# A minibinder against the β-sheet of a DUF3168 protein

## The starting interface

The starting design was an 83-residue minibinder that lay against the β-sheet of a DUF3168 domain-containing protein from Hyphomicrobiales. All structures and binding effects described here were inferred by computation, and none was measured.

Target sequence: MASPDLELQGAIVAHLKNYAPLTALVGQKIYDRPPATAQEPYVDIGEAQCLRADAECVDGQEVYLTLHAWSTYAGGFMEVKQVADAVVQALHQYPLVLPTNRLVSINHRNTMTFRDPDGITSHAAIRFIAFTERL

Starting binder sequence: GELDVDVELEPGLTLRERYERMLDALIEIMERVDADVVRVRFTVEEEGVPPVIAIARRDGDDVDARVYDADTDELLAEFDMPL

The two are predicted to dock like this:
């Protein structure tokens, strides 16, 4: 039985790769671990943190997710924001189907966009919270 | 209304960690106050980390914030945060 964060990450990657507004921007460049040769813009599945959420009647978990979008667009944050907005549109409150767990909800928490320390790369950190339960 | 706040952040954070702390602070402030606009000056007692000004504005159920270098007015970061 796979952990809810592993199931969720897999379902997210599959969904994003089939979400036309996002793939129009990044193609299939949606990675668990981006290759060293990855060309921007792209998305990677970043950190997941799974916390036990023992509500009285529910055997469930909170999964905190951060996805990342990357761009080297010289005109400010426009490209990375377009990618981030497409990721949010694809995932916010979307009823992903998981292999053994049930997704109760997934919600966008916030998005931060900033210039990386190299002064060139634009980065969006896109944070979500999901609630899963065992069936 | 408009509210001005000063917040000191801990030293020794990475750039992403500092932005995360700023965002969390802004969420906390915006949840506690009725102001439509909050202006926060973030400082760190750490060499090479200049002060920044974050301006957070309510837009319906969401808050948008922009972070500027306090001296140059360069836009450094943008935050979108539903409340």
């Amino acid at each position: 039985m796979a952990s809810p964060d592993l199931e969720l990450q897999g379902a997210i990657v599959a969904h994003l790769k089939n979400y036309a507004p996002l793939t129009a921007l990044v193609g299939q460049k949606i990675y668990d671990r981006p290759p060293a040769t990855a060309q921007e813009p792209y998305v990677d599945i970043g950190e997941a943190q799974c916390l036990r959420a023992d509500a009285e009647c529910v055997d469930g978990q909170e999964v905190y997710l951060t996805l990342h979008a990357w761009s080297t667009y010289a005109g400010g944050f426009m490209e990375v924001k377009q990618v981030a907005d497409a990721v949010v549109q694809a995932l916010h409150q979307y009823p992903l189907v998981l292999p053994t767990n049930r997704l109760v909800s997934i919600n966008h928490r916030n998005t931060m966009t900033f210039r990386d320390p190299d002064g060139i790369t634009s980065h969006a950190a896109i944070r979500f919270i999901a609630f899963t339960e065992r069936l | 209304g408009e509210l001005d706040v000063d917040v000191e952040l801990e030293p020794g954070l990475t750039l992403r960690e500092r932005y995360e702390r700023m965002l969390d602070a802004l969420i906390e402030i915006m949840e506690r106050v009725d102001a439509d606009v909050v202006r926060v000056r973030f400082t760190v007692e750490e060499e090479g980390v200049p002060p920044v000004i974050a301006i957070a504005r309510r837009d319906g159920d969401d808050v948008d914030a922009r972070v500027y270098d306090a001296d140059t007015d360069e836009l450094l970061a943008e935050f979108d945060m539903p409340l």

The binder's first helix covered the face of the sheet. Its Tyr19, Glu20 and Leu23 gathered around target Met112, while its Leu15, Arg16 and Tyr19 met target Phe114. Binder Arg16 also formed a salt bridge with target Glu47 and a hydrogen bond with target His68, and binder Asp24 paired with target Arg127.

The binder's fifth strand ran along the edge of the sheet, where its Glu78 and Asp80 formed backbone hydrogen bonds with target Thr113 and Thr111, respectively. Between them, binder Phe79 rested on target Met112. A script chose the replacements, and each round was built on and compared with the best design so far, termed the baseline.

## The helix and strand around target Met112 and Phe114

In round 1, variant Tyr19Phe+Glu20Leu was annotated as strongly lowering predicted affinity. Both original residues had touched target Met112, and the tyrosine also met target Phe114. The variant lost a hydroxyl and a negative charge and could not be placed reliably on the target, so neither replacement could be singled out.

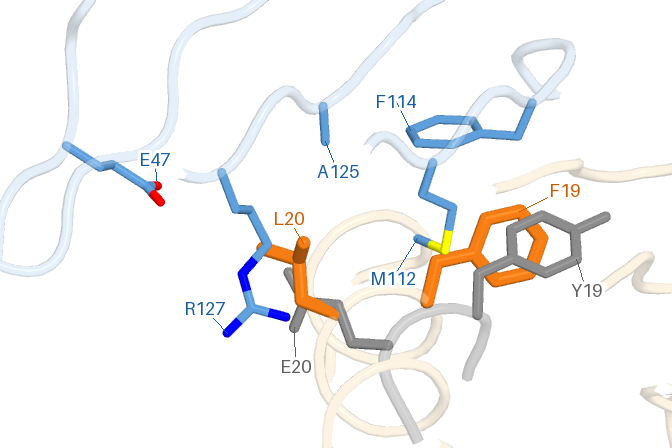
Tyr19Phe+Glu20Leu, with old side chains in gray, new ones in orange, and target Glu47, Met112, Phe114 and Arg127 in blue. Dashes in these pictures mark polar contacts in a single prediction; the discussion ignores those that don't recur across predictions.

In round 2, Phe79Gln was predicted to give a far poorer binder than the baseline. The phenyl ring had lain against target Met112, and with glutamine no dependable complex emerged. A polar amide was probably a poor partner for the largely nonpolar methionine.

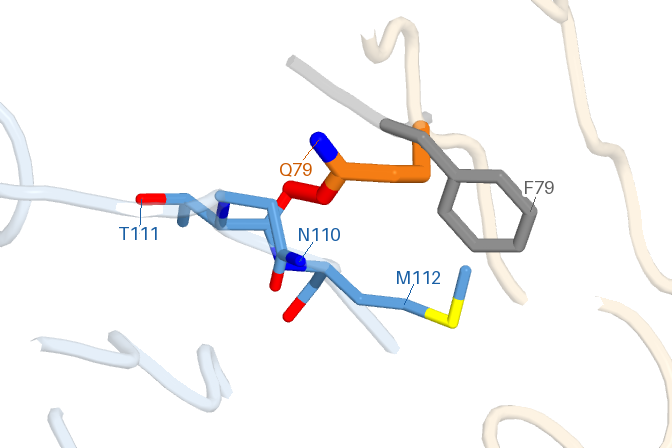
Phe79Gln beside target Asn110, Thr111 and Met112.

The round 3 mutant, Glu20Ser, was computationally classified as roughly affinity-neutral and was not kept. Serine preserved the contact with target Met112 and added a hydrogen bond to target Arg127, suggesting that this position needed neither the length nor the charge of glutamate.

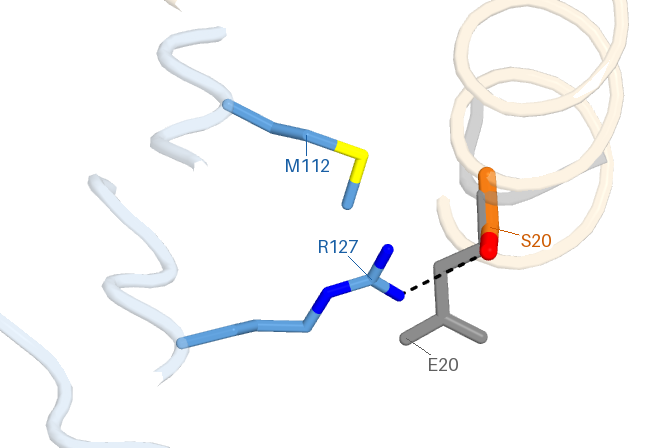
Glu20Ser with target Met112 and Arg127.

Predicted affinity for the Phe79Asn variant fell steeply in round 4. A short amide replaced the ring that had covered target Met112, and the binding mode became uncertain. As with glutamine, the loss of nonpolar surface was a plausible cause.

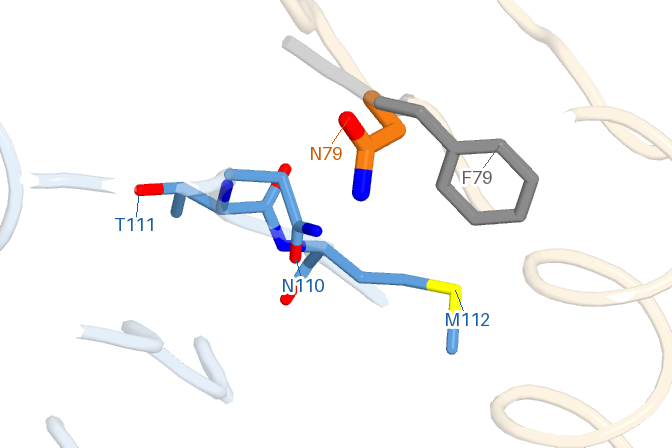
Phe79Asn near target Asn110, Thr111 and Met112.

Taken on its own in round 5, Leu15Trp appeared to disfavor modelled binding strongly. Leucine had fitted against target Phe114 and the adjoining loop residues Asp116 and Pro117. The much larger indole may not have fitted there, although no trustworthy complex was available to show a clash.

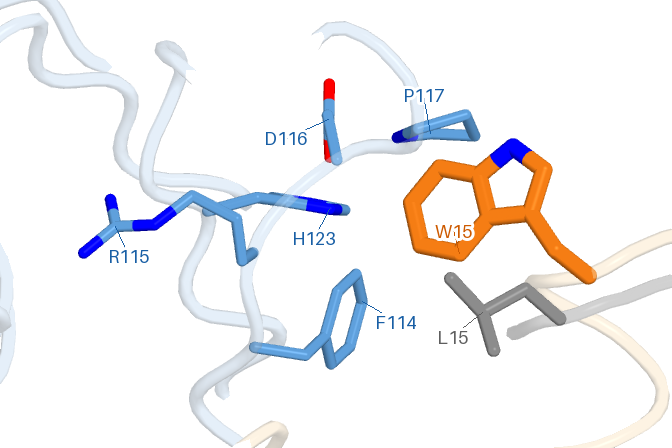
Leu15Trp with target Phe114, Asp116, Pro117 and His123.

## The helix beside target Arg127

In round 6, variant Asp24Glu was annotated as approximately preserving predicted affinity, and the baseline was unchanged. The longer side chain lost the salt bridge to target Arg127, which paired with binder Glu20 instead. That exchange of acidic partners may have offset the loss. Binder Glu78 also gave up a hydrogen bond to target Thr113.

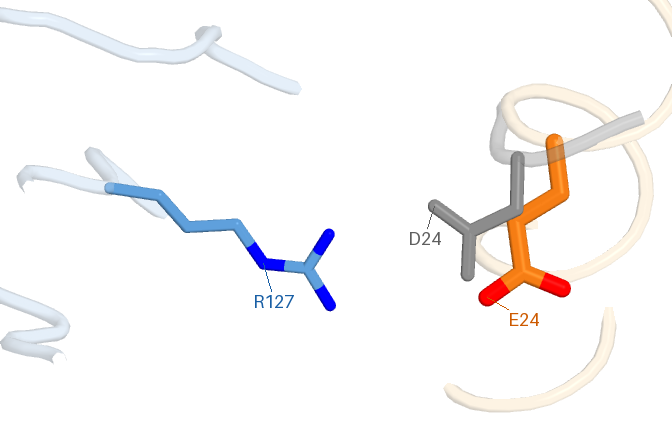
Asp24Glu and target Arg127.

In round 7, Leu23Gln was expected to yield a poorer binder than the baseline. Leucine had contacted target Asn110 and Met112, whereas glutamine kept the methionine contact, lost the asparagine and hydrogen-bonded to target Arg127. Neither that bond nor a new contact between binder Arg16 and target Met112 seemed to make up for the leucine's nonpolar packing.

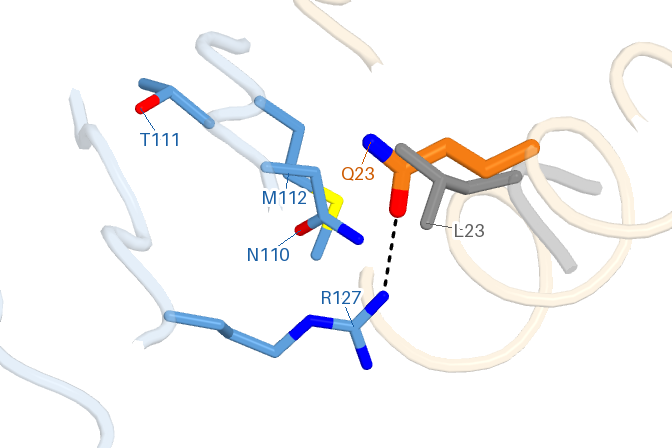
Leu23Gln among target Asn110, Met112 and Arg127.

The round 8 mutant, Leu15Val+Glu20Asp, was classified as reducing computed affinity. Valine still reached target Phe114 but no longer target Asp116 or Pro117, and aspartate traded contact with target Met112 for a salt bridge to target Arg127. Shortening the side chains probably cost useful packing, though their contributions were not separated.

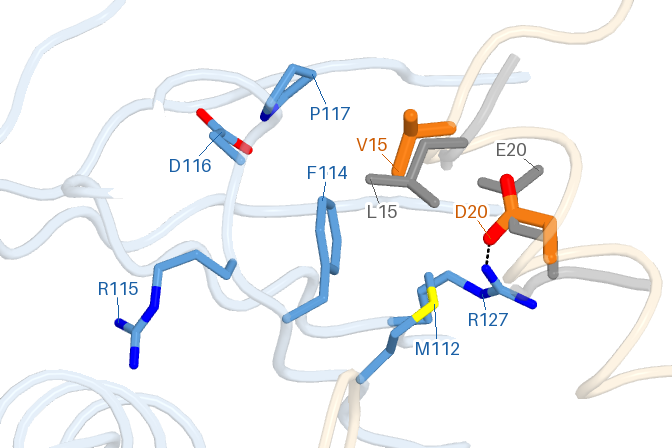
Leu15Val+Glu20Asp with target Met112, Phe114, Asp116, Pro117 and Arg127.

## The face and edge of the target sheet

Predicted affinity for the Tyr19Phe+Met81Asp variant dropped sharply in round 9, and no reliable bound arrangement was found. The tyrosine had rested on target Met112 and Phe114, while the methionine only grazed target Arg109 and Asn110. The recurrence of Tyr19Phe cast suspicion on the missing hydroxyl, but the new charge at binder position 81 could also have been responsible.

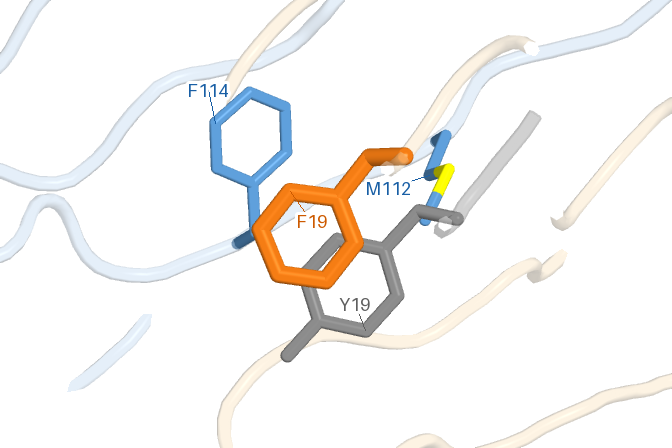
Tyr19Phe beside target Met112 and Phe114.

Taken as a pair in round 10, Leu15Trp+Met81Ser appeared to weaken modelled binding greatly, leaving the binder's placement unresolved. Exchanging the leucine beside the target loop for tryptophan had already had this effect alone, so little could be learned about the serine except that it offered no rescue.

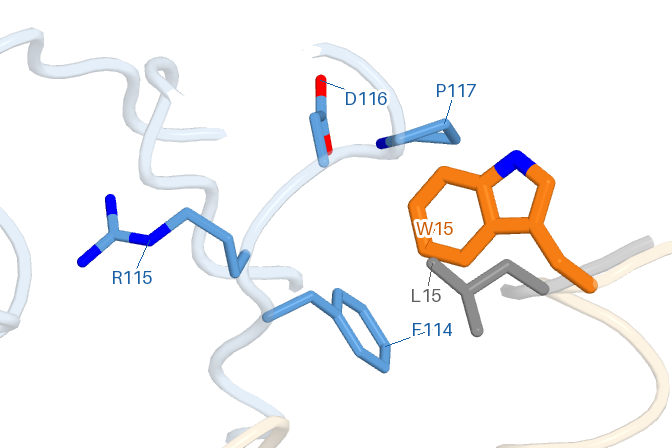
Leu15Trp near target Phe114, Arg115, Asp116 and Pro117.

In round 11, variant Asp80Lys was annotated as leaving predicted affinity about the same and was not adopted. Both residues hydrogen-bonded to target Thr111 backbone to backbone, which may explain why reversing the side-chain charge mattered little.

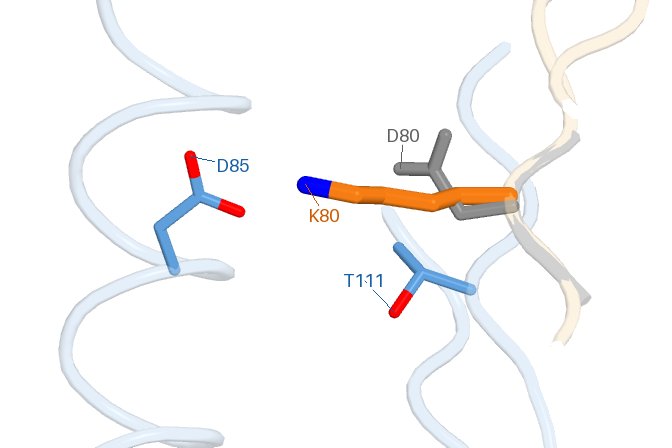
Asp80Lys with target Asp85 and Thr111.

In round 12, Asp24Pro was predicted to make a much poorer binder than the baseline. It removed the carboxylate paired with target Arg127, and no credible complex was obtained. Because round 6 had tolerated the loss of that bridge, a likelier cause was distortion of the binder helix by proline, which lacks a backbone amide hydrogen.

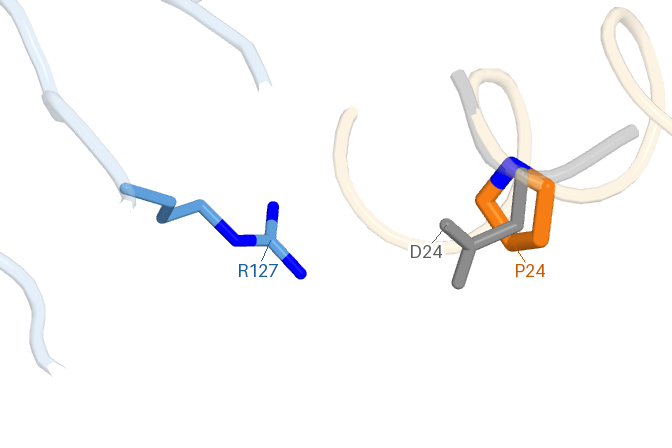
Asp24Pro beside target Arg127.

The round 13 mutant, Phe79Trp, was classified as severely reducing computed affinity. An indole replaced the phenyl ring on target Met112, and the binder could no longer be positioned with confidence. Together with the glutamine and asparagine results, this suggested that the site required both the size and the nonpolar character of phenylalanine.

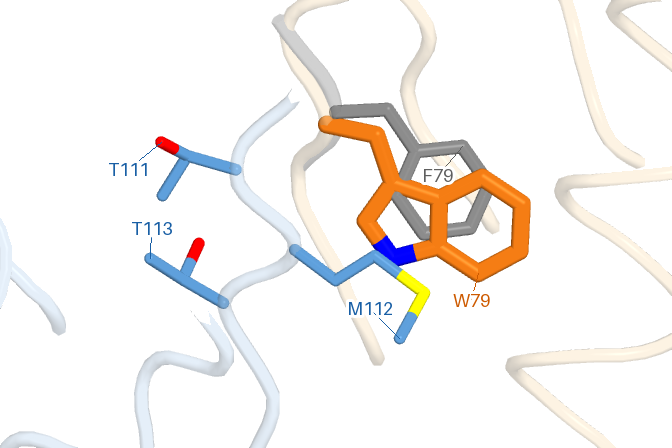
Phe79Trp with target Thr111, Met112 and Thr113.

## The end of the binder's fifth strand

Predicted affinity for the Met81Phe variant rose in round 14, and it became the baseline. Where methionine had merely brushed target Arg109 and Asn110, phenylalanine settled against the asparagine, perhaps because a rigid ring offered a broader surface. The gain came although binder Glu78 lost a hydrogen bond to target Thr113, binder Pro82 loosened from target Arg109, and binder Arg66 approached the similarly charged target Lys81.

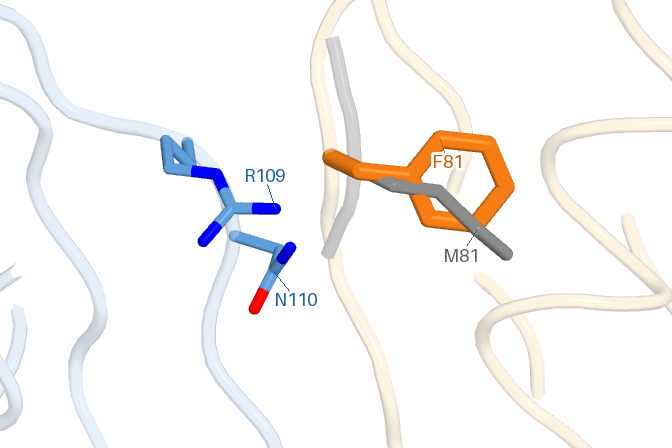
Met81Phe near target Arg109 and Asn110.

Taken on its own in round 15, Asp80Thr appeared to disfavor predicted binding relative to the new baseline. Threonine kept the backbone bond to target Thr111, and binder Glu78 regained its hydrogen bond to target Thr113. These contacts did not explain the decline, particularly as lysine had been tolerated here in the starting design.

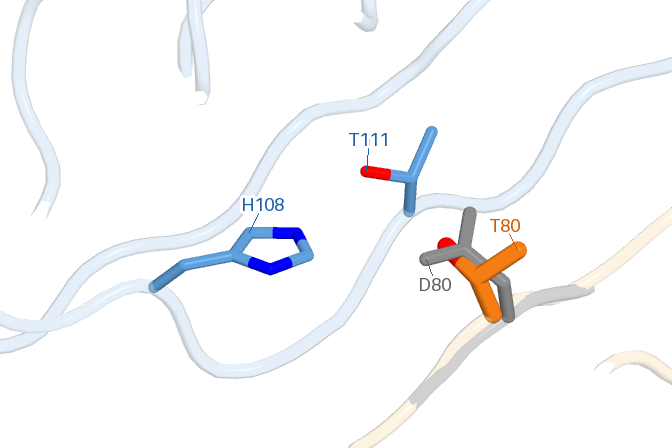
Asp80Thr with target His108 and Thr111.

In round 16, variant Pro82Val was annotated as enhancing predicted affinity and was carried forward with Met81Phe. Valine, like proline, made only glancing contact with target Arg109, while binder Glu20 gained a salt bridge to target Arg127. The local contacts offered no clear explanation, but valine favors β-strands and restores a backbone amide hydrogen, which may have steadied the strand's end.

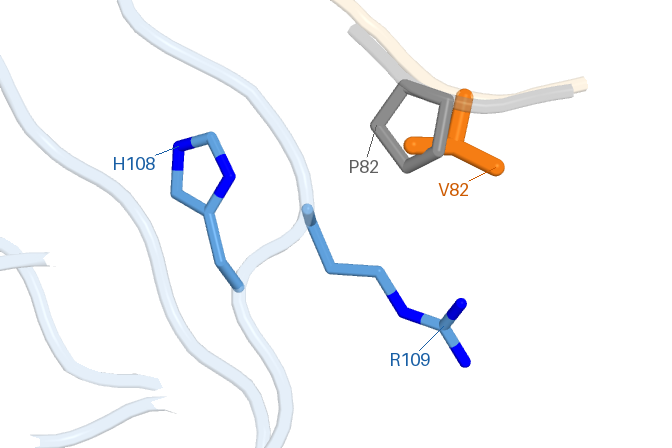
Pro82Val beside target His108 and Arg109.

## The helix across the sheet face

In round 17, Tyr19Met+Leu23Tyr was expected to give a far poorer binder than the baseline. The original pair had spanned target Asn110, Met112 and Phe114, whereas the variant had no well-defined placement. Moving the aromatic bulk one helical turn may have spoiled the fit, but neither replacement was tested alone.

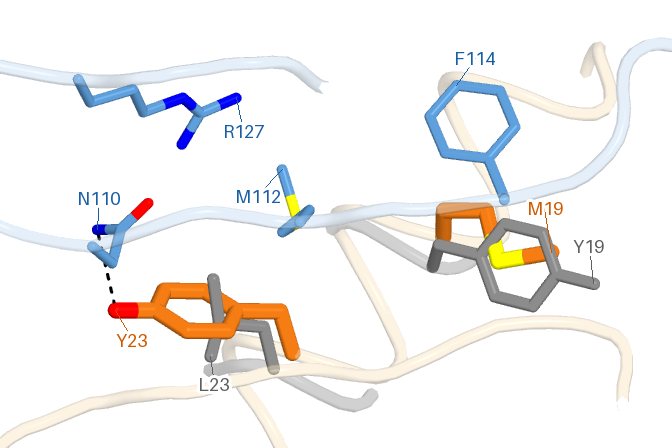
Tyr19Met+Leu23Tyr with target Asn110, Met112, Phe114 and Arg127.

The round 18 mutant, Gly1Ser+Arg16Tyr, was classified as enhancing computed affinity and became the baseline. In the preceding baseline, binder Arg16 had touched target Phe114 and lain close to the positive charge of target Arg127. Tyrosine removed that like-charge pairing and nestled among target His68, Met112, Phe114, His123 and Ala125. Binder position 1 made no lasting target contact before or after, so the tyrosine was the more plausible contributor, although its effect was not isolated.

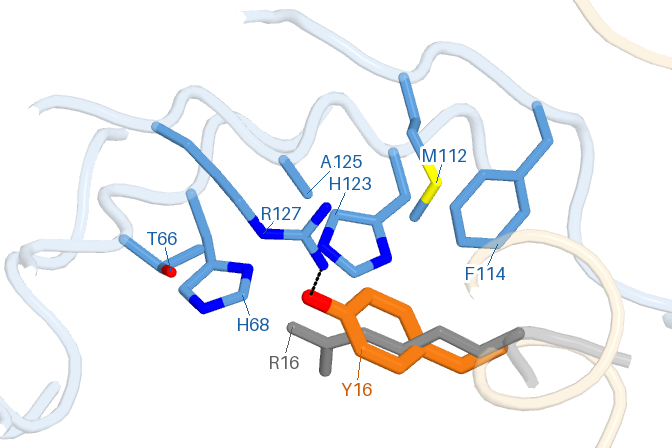
Arg16Tyr among target His68, Met112, Phe114, His123, Ala125 and Arg127.

Predicted affinity for the Leu23Phe variant fell far below the baseline in round 19. Phenylalanine contacted target Asn110 and Met112 as leucine had, but binder Glu20 left target Met112 and binder Leu76 gained a backbone hydrogen bond to target Arg115. The larger ring may have shifted the helix, although the contacts did not account for so large a drop.

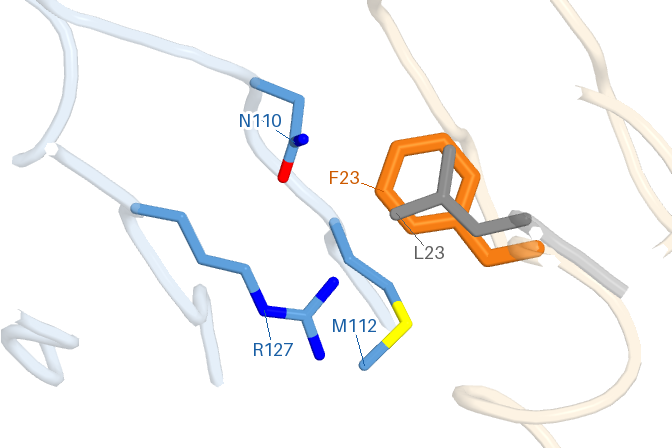
Leu23Phe near target Asn110, Met112 and Arg127.

## The whole interface

The best design was that of round 18, which carried Gly1Ser+Arg16Tyr+Met81Phe+Pro82Val. It was predicted to bind far better than the starting design, and its interface was modelled with confidence.

Final binder sequence: SELDVDVELEPGLTLYERYERMLDALIEIMERVDADVVRVRFTVEEEGVPPVIAIARRDGDDVDARVYDADTDELLAEFDFVL

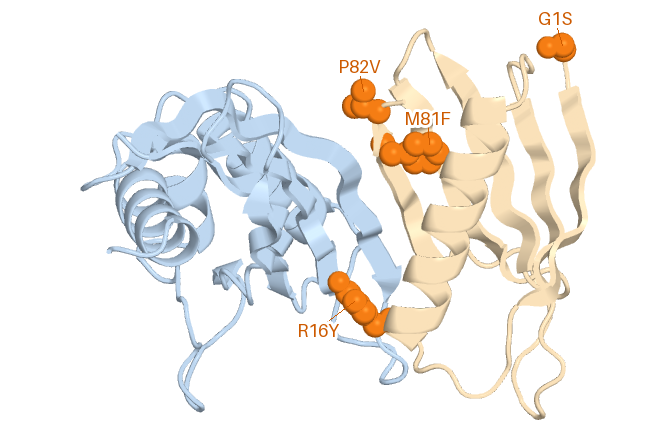
The final complex, with the target in pale blue, the binder in pale orange and the side chains that differ from the start as orange spheres.

Overall, the predictions favored closely fitted cover over target Met112 and Phe114. On the binder helix, this meant leucine at positions 15 and 23 and tyrosine at 16 and 19, although the evidence for both tyrosines came from paired replacements. Nearer target Arg127, binder position 20 accepted glutamate or serine, and position 24 accepted either acidic residue.

Along the sheet edge, the predictions favored a binder strand whose Glu78, Asp80 and Val82 paired through the backbone with target Thr113, Thr111 and Arg109, as in the final model. Binder Glu78 also held a salt bridge to target Lys81 and, with binder Leu75, lay against target Phe77. Phenylalanine was preferred at binder positions 79 and 81, facing target Met112 and Asn110, respectively. The predictions argued against larger aromatic side chains at binder positions 15, 23 and 79, polar amides at 23 and 79, threonine at 80, and proline at either helix position 24 or strand position 82.